Q: What are the target and the starting binder?

A: The target is a YokE-like PH domain-containing protein from the TACK group: MSILKKGIPCESSLVLEDFLFPNETVKYQSANKINYLGEKFYFYITNQRILVYRSKGKFLKKDRIITEKLEDIKSLNYNEKGVMRKKALLSIQTESKRMFFEGKIPDIKAIWQELQKYTKKKGKKQC

The starting binder is a nanobody: QVQLQESGGGLVQAGGSLRLSCAASGSTTPIAQMDWDRQAPGKQRELVATILSSGFVYYADSVKGRFTISRDNAKNTVYLQMNSLKPEDTAVYYCNAENLPPDGTIADYWGQGTQVTVSS

Backbone model:
Amino acid sequence: MSILKKGIPCESSLVLEDFLFPNETVKYQSANKINYLGEKFYFYITNQRILVYRSKGKFLKKDRIITEKLEDIKSLNYNEKGVMRKKALLSIQTESKRMFFEGKIPDIKAIWQELQKYTKKKGKKQC
Amino acid sequence: QVQLQESGGGLVQAGGSLRLSCAASGSTTPIAQMDWDRQAPGKQRELVATILSSGFVYYADSVKGRFTISRDNAKNTVYLQMNSLKPEDTAVYYCNAENLPPDGTIADYWGQGTQVTVSS
């Protein structure tokens, strides 16, 4: 957890470590923030979940985190759009939620490639 | 508080076209994500199409090439142009909106649905 970035010099009411289960470790942190629902977040992958995290700052009064279990992910789709200034979209679907993350191609592609390591379904008992 | 109202459903023969609309009221900013879902009798609700405020779109495989989602951000309205309709497109179509309000949790809103019936 030593690699977690806290917000620019402001008090935080939440720390990412407070959202981790006792046996949960971060395996991946996105190099840059990516867009989710019109806001910028860091994207984390742990041994158990994805964590989409934004720290407190000038315009957001509280830390914000959205999580989904890796085992709940049903599909991943990667798409690119644009001609001159191409952007990428990662869609993550679970039984209950459809999440769409946008950003620069290197950032989104890296997340997509890393996620595939942890979300393969090969007939395993995922429960 | 966001309210969604679908319109444009109806009865159409196979091969025909319909255009659905979903107007969002009660929001002062463009809604970040708007979806169309559908549910046929006896089946689970499925995602049909998504449009983001950025203009990115997503389509389910079953409708790619036949359906087009679009939005008018000034009116907070999303549209679904449905062409080459098939009997299997018969369903109640629901509009869904998601936003990220400043004070914390993701806000998720659903309309009441509009019936689309495609006769053979």
């Amino acid at each position: 957890m030593s690699i977690l970035k806290k917000g620019i010099p402001c008090e935080s009411s939440l720390v990412l470590e407070d959202f981790l289960f006792p046996n949960e470790t971060v395996k991946y942190q996105s190099a840059n923030k990516i867009n989710y629902l019109g806001e910028k977040f860091y994207f984390y992958i742990t041994n158990q979940r994805i964590l989409v995290y934004r720290s407190k700052g000038k315009f957001l009064k509280k830390d914000r985190i959205i999580t989904e279990k890796l085992e709940d992910i049903k599909s991943l789709n990667y798409n690119e759009k644009g001609v001159m200034r191409k952007k990428a979209l990662l869609s993550i679907q679970t039984e209950s939620k459809r999440m769409f993350f946008e950003g620069k191609i290197p950032d989104i592609k890296a997340i997509w490639q890393e996620l595939q390591k942890y979300t393969k379904k090969k007939g395993k008992k995922q429960c | 508080q966001v309210q969604l109202q679908e319109s444009g459903g109806g009865l159409v023969q196979a091969g025909g076209s319909l255009r659905l609309s979903c107007a969002a009221s009660g929001s002062t900013t463009p809604i970040a994500q708007m979806d169309w879902d559908r549910q046929a009798p006896g089946k689970q609700r499925e995602l049909v199409a998504t449009i983001l405020s950025s203009g990115f779109v997503y389509y389910a495989d079953s409708v790619k090439g036949r359906f087009t989602i679009s939005r008018d951000n000034a009116k907070n309205t999303v549209y679904l142009q449905m062409n080459s309709l098939k009997p299997e497109d018969t369903a109640v179509y629901y509009c869904n909106a998601e936003n990220l309000p400043p004070d914390g949790t993701i806000a998720d809103y659903w309309g009441q649905g509009t019936q689309v019936t495609v006769s053979s």

Numbering runs sequentially along each chain, without an antibody scheme. All structures and binding effects here are computed estimates that only experiments could confirm.

Q: Where does the nanobody sit?

A: It lies across the target's strands. CDR2 covers target F100, L89, K81 and E102, while CDR3 meets target Y36, L37, E39, F41, R64 and I66. Binder D35 in CDR1 and D37 in the framework form salt bridges with target R98.

Q: What does G104P/I106E do in CDR3?

A: The modelled interaction gets weaker. Binder I106 packs against target Y36, L37 and I66, and G104 hydrogen-bonds through its backbone to target R64. Neither replacement keeps a stable contact. Glutamate probably suits that hydrophobic patch poorly, and proline may restrict the loop.

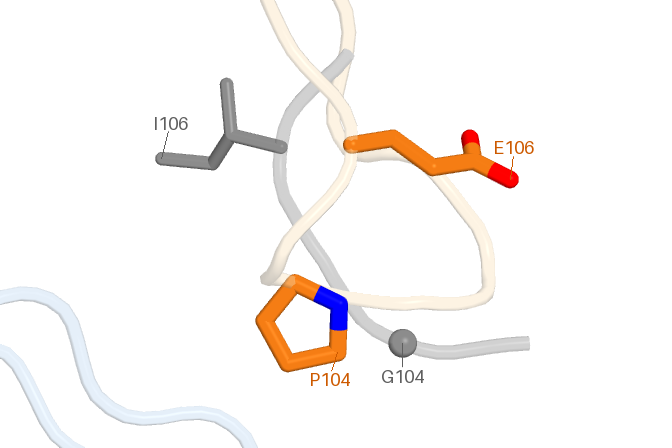
G104P/I106E, with the old binder laid onto the new pose, old side chains gray and new ones orange; no target residue (blue in close-ups) is near enough to draw. In every panel, a dashed line is a polar contact in that particular model; only those that persist from model to model count as bonds in the text.

Q: And V57Y in CDR2 with E98F/L100E in CDR3?

A: This variant is predicted to bind worse. Binder L100 rests on target L37, E39, F41 and R64, whereas glutamate keeps only E39, a like charge that probably repels it. Binder F98 gains packing on target L37 and Y57 stays peripheral, but both salt bridges to target R98 disappear.

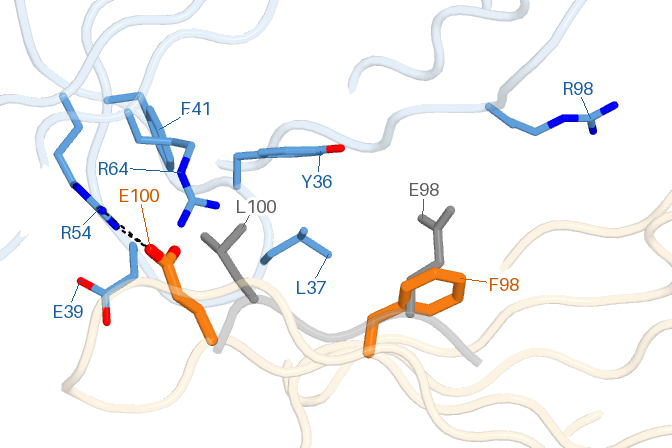
L100E and E98F near target L37, E39, F41 and R98.

Q: How does Y58H/P101V fare?

A: It is predicted to be neutral, so the baseline stays. In CDR2, histidine keeps the tyrosine's hydrogen bond to target Q93 and packing on target F100, and adds target N77. In CDR3, valine loses the proline's backbone bond to target R64. Gain and loss may cancel.

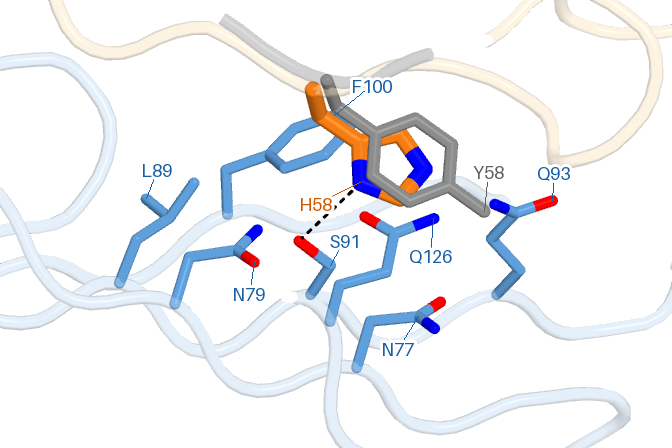
Y58H beside target N77, Q93 and F100.

Q: What about S54N/F56V in CDR2?

A: The pair is computed to be unfavorable. Asparagine preserves the serine's hydrogen bond to target E102. Binder F56 spreads over target K81, K87, A88, L89 and E102, but valine only grazes the last two, so lost reach is a likely cause.

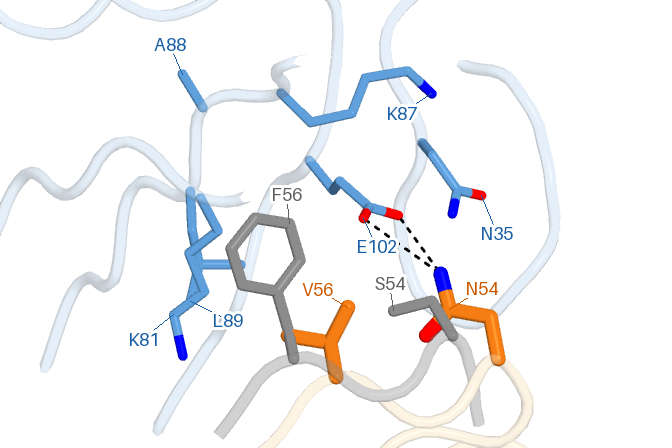
S54N/F56V near target K81, L89 and E102.

Q: What happens with F56G/L100R?

A: The predicted effect is damaging. Glycine gives up nearly all the phenylalanine's packing. Binder R100 gains a salt bridge to target E39 but loses contact with target F41 and R64, and the CDR3 backbone bonds to R64 vanish. The new charge pair apparently cannot cover these losses.

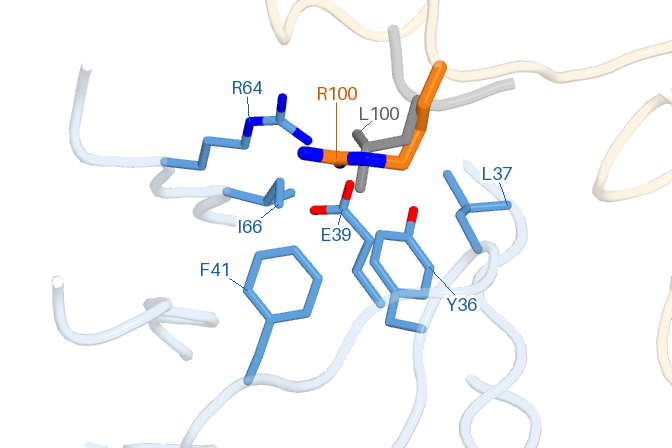
L100R among target L37, E39, F41 and R64.

Q: And A32Q in CDR1 with Y58W?

A: The modelled interaction gets stronger, and this becomes the baseline. Glutamine keeps the alanine's contact with target L37 and extends to target G38. Tryptophan trades the hydrogen bond to target Q93 for packing against it, while staying on target F100. Both larger side chains cover more surface, and either could be responsible.

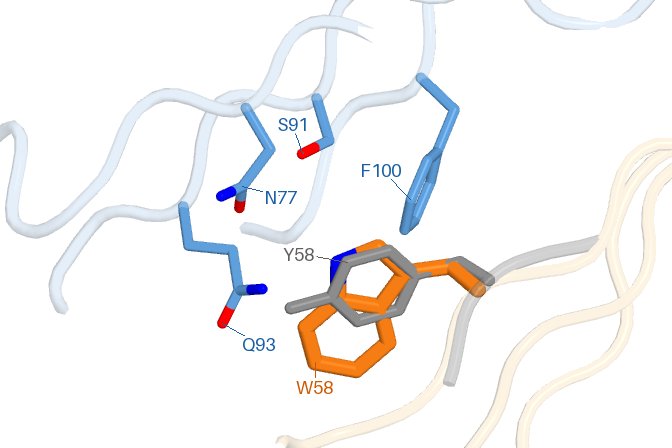
Y58W beside target Q93 and F100.

Q: What does L52Q/W58F do in CDR2?

A: It is predicted to be deleterious. Binder L52 packs on target F100 and E102, which the polar glutamine merely brushes. The smaller ring at binder position 58 keeps target F100 but loses Q93. Thinner hydrophobic cover is a plausible explanation.

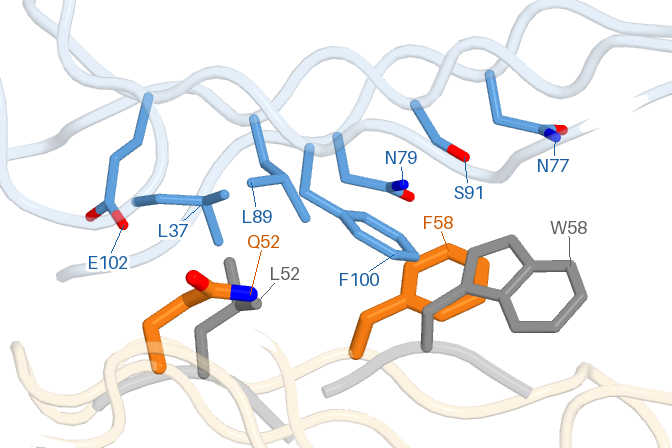
L52Q/W58F around target F100 and E102.

Q: How about Q33R in CDR1 with F56M?

A: These are predicted to be tolerated, with no gain, so neither is kept. Arginine retains the glutamine's bond to the backbone of target R98, but leaves target L37 and puts two positive charges close together. Methionine still reaches target K81, K87 and L89, though not A88 or E102.

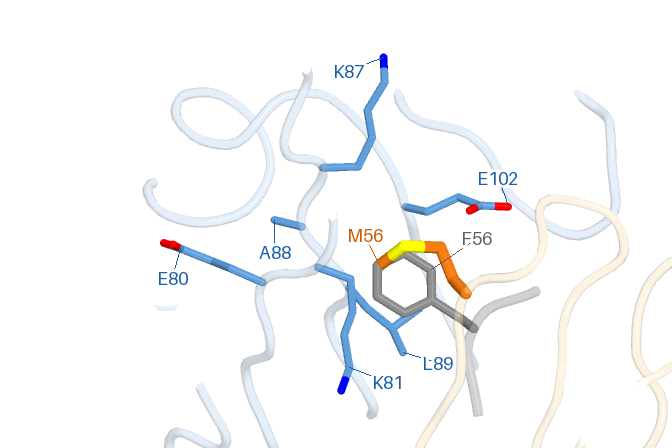
F56M near target K81, K87 and L89.

Q: And F56M with E98Q?

A: This variant is predicted to bind better and becomes the baseline. Methionine lies on target K81, L89 and E102, a smaller footprint than phenylalanine's. Binder residue 98 only skims target L37 and R98 in either form, so contacts don't explain the gain. E98Q does appear to be a better partner for F56M than Q33R is.

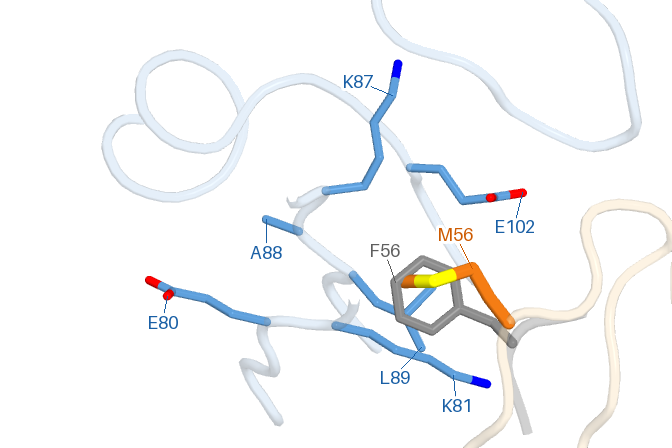
F56M beside target K81, L89 and E102.

Q: What comes of S53L/V57W in CDR2 with I106V?

A: The combination is computed to be favorable, and all three carry forward. Where binder V57 hardly reaches the target, W57 packs on target K81 and bonds to it through its own backbone. Binder V106 keeps target Y36 and L37 but loses I66, and position 53 has no stable contact either way. Binder Q32 also gains a bond to the backbone of target G38. The K81 contact may help, but no mutation is isolated.

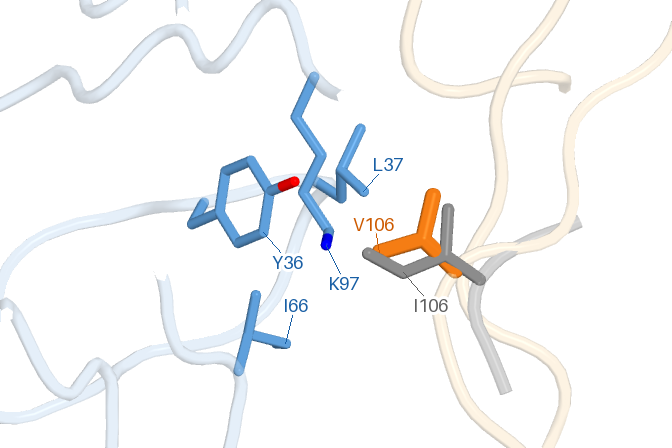
I106V near target Y36, L37 and I66.

Q: What about L52M/L100M?

A: The modelled interaction weakens. Both methionines keep the leucines' contacts, with binder M52 adding target E102 and binder M100 adding target Y36. The contacts don't account for the drop, though flexible methionine may cost more to fix in place than branched leucine.

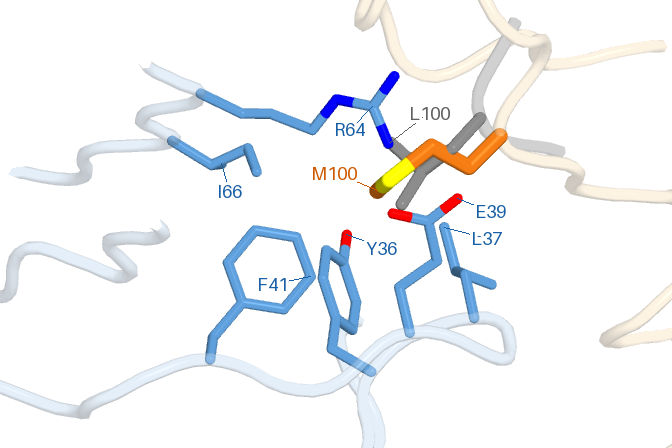
L100M among target Y36, L37, E39, F41 and R64.

Q: And L52M/V106A?

A: This is predicted to be damaging. Binder M52 again touches target F100 and E102. Alanine loses the valine's packing on target Y36 and only grazes L37, suggesting it is too small for that patch. Binder W57 also loses its backbone bond to target K81.

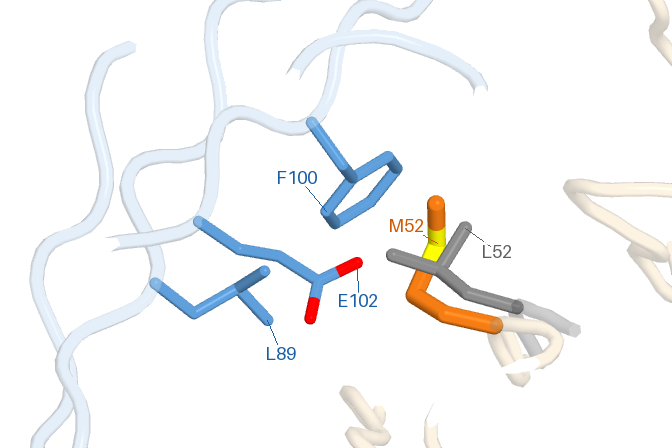
L52M beside target L89, F100 and E102.

Q: How does L52M/W58I fare with P102Q in CDR3?

A: It is predicted to bind far worse. Binder M52 and I58 both stay on target F100, I58 adds target L89, and binder Q102 gains a backbone bond to target R64. However, binder Q33 loses its bond to the backbone of target R98, and framework L47 leaves target F100. Removing the broad aromatic ring may unsettle this region.

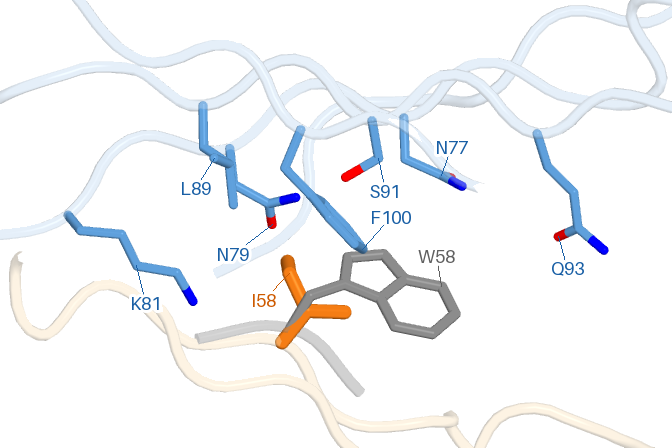
W58I near target L89, Q93 and F100.

Q: What does L52Y do with T105V in CDR3?

A: The pair is computed to be strongly unfavorable. Tyrosine keeps the leucine's packing on target F100, adds E102, and hydrogen-bonds to the backbone of target L37 and F100. Valine loses only the threonine's faint touch on target I66. Contacts don't explain so large a drop, although the bulky ring may fit poorly.

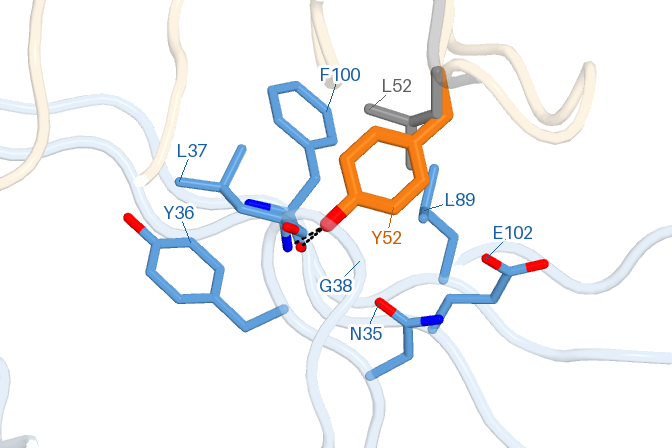
L52Y near target L37, F100 and E102.

Q: And Q32M/M56Q/T105M?

A: The predicted effect is deleterious. Binder M32 keeps target L37 but loses the glutamine's packing and hydrogen bond at target G38. Binder Q56 holds target K81 and trades K87 and L89 for E102, while M105 makes no lasting contact. A polar group seems to be lost where it is useful and added where hydrophobic packing fits better.

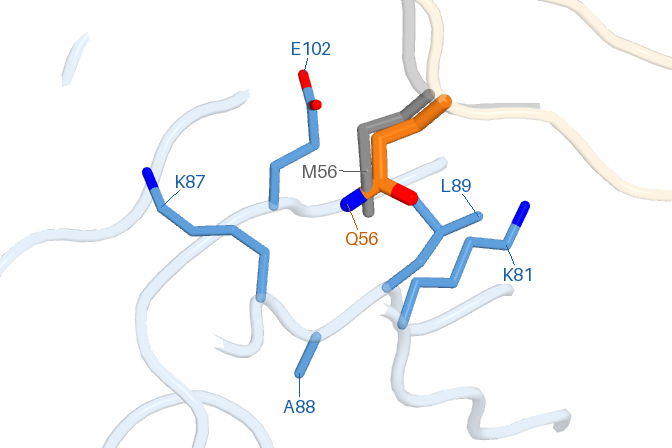
M56Q near target K81, K87, L89 and E102.

Q: What about T50I/M56S in CDR2?

A: The modelled interaction gets much weaker. Isoleucine packs on target F100, as threonine does. Serine keeps target L89 and hydrogen-bonds to target E102, but no longer reaches K81 or K87. Binder W57 loses its bond to target K81, and Q33 leaves target F100. Short reach at position 56 may again matter, though T50I could contribute.

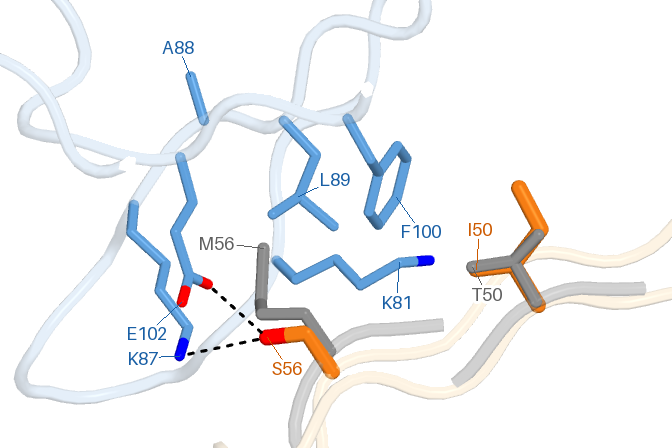
T50I/M56S near target K81, L89, F100 and E102.

Q: Which design comes out best overall?

A: The baseline carrying A32Q/S53L/F56M/V57W/Y58W/E98Q/I106V is predicted to bind far better than the start, with a confidently modelled interface.

Its sequence is: QVQLQESGGGLVQAGGSLRLSCAASGSTTPIQQMDWDRQAPGKQRELVATILLSGMWWYADSVKGRFTISRDNAKNTVYLQMNSLKPEDTAVYYCNAQNLPPDGTVADYWGQGTQVTVSS

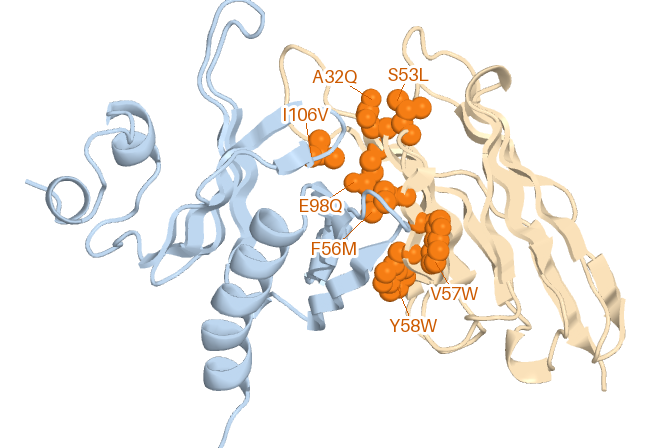
The final complex, with the target pale blue, the binder pale orange and side chains that differ from the start as orange spheres.

Q: What does this target want from a binder?

A: The predictions favor packing around target F100 from binder Q33, L47, T50, L52 and a large aromatic at 58, with binder D35 and D37 pairing with target R98. They favor a long hydrophobic side chain at binder 56 across target K81, K87 and L89, flanked by W57 on K81 and S54 bonding to target E102. Around target Y36, L37 and G38, they favor binder Q32, leucine at 100 and valine or isoleucine at 106, with the CDR3 backbone bonding to target R64.

They disfavor short or polar residues at binder 56, charges at 100, glutamate or alanine at 106, and glutamine, methionine or tyrosine in place of L52. Every variant combines mutations, so these preferences for individual positions remain inferences.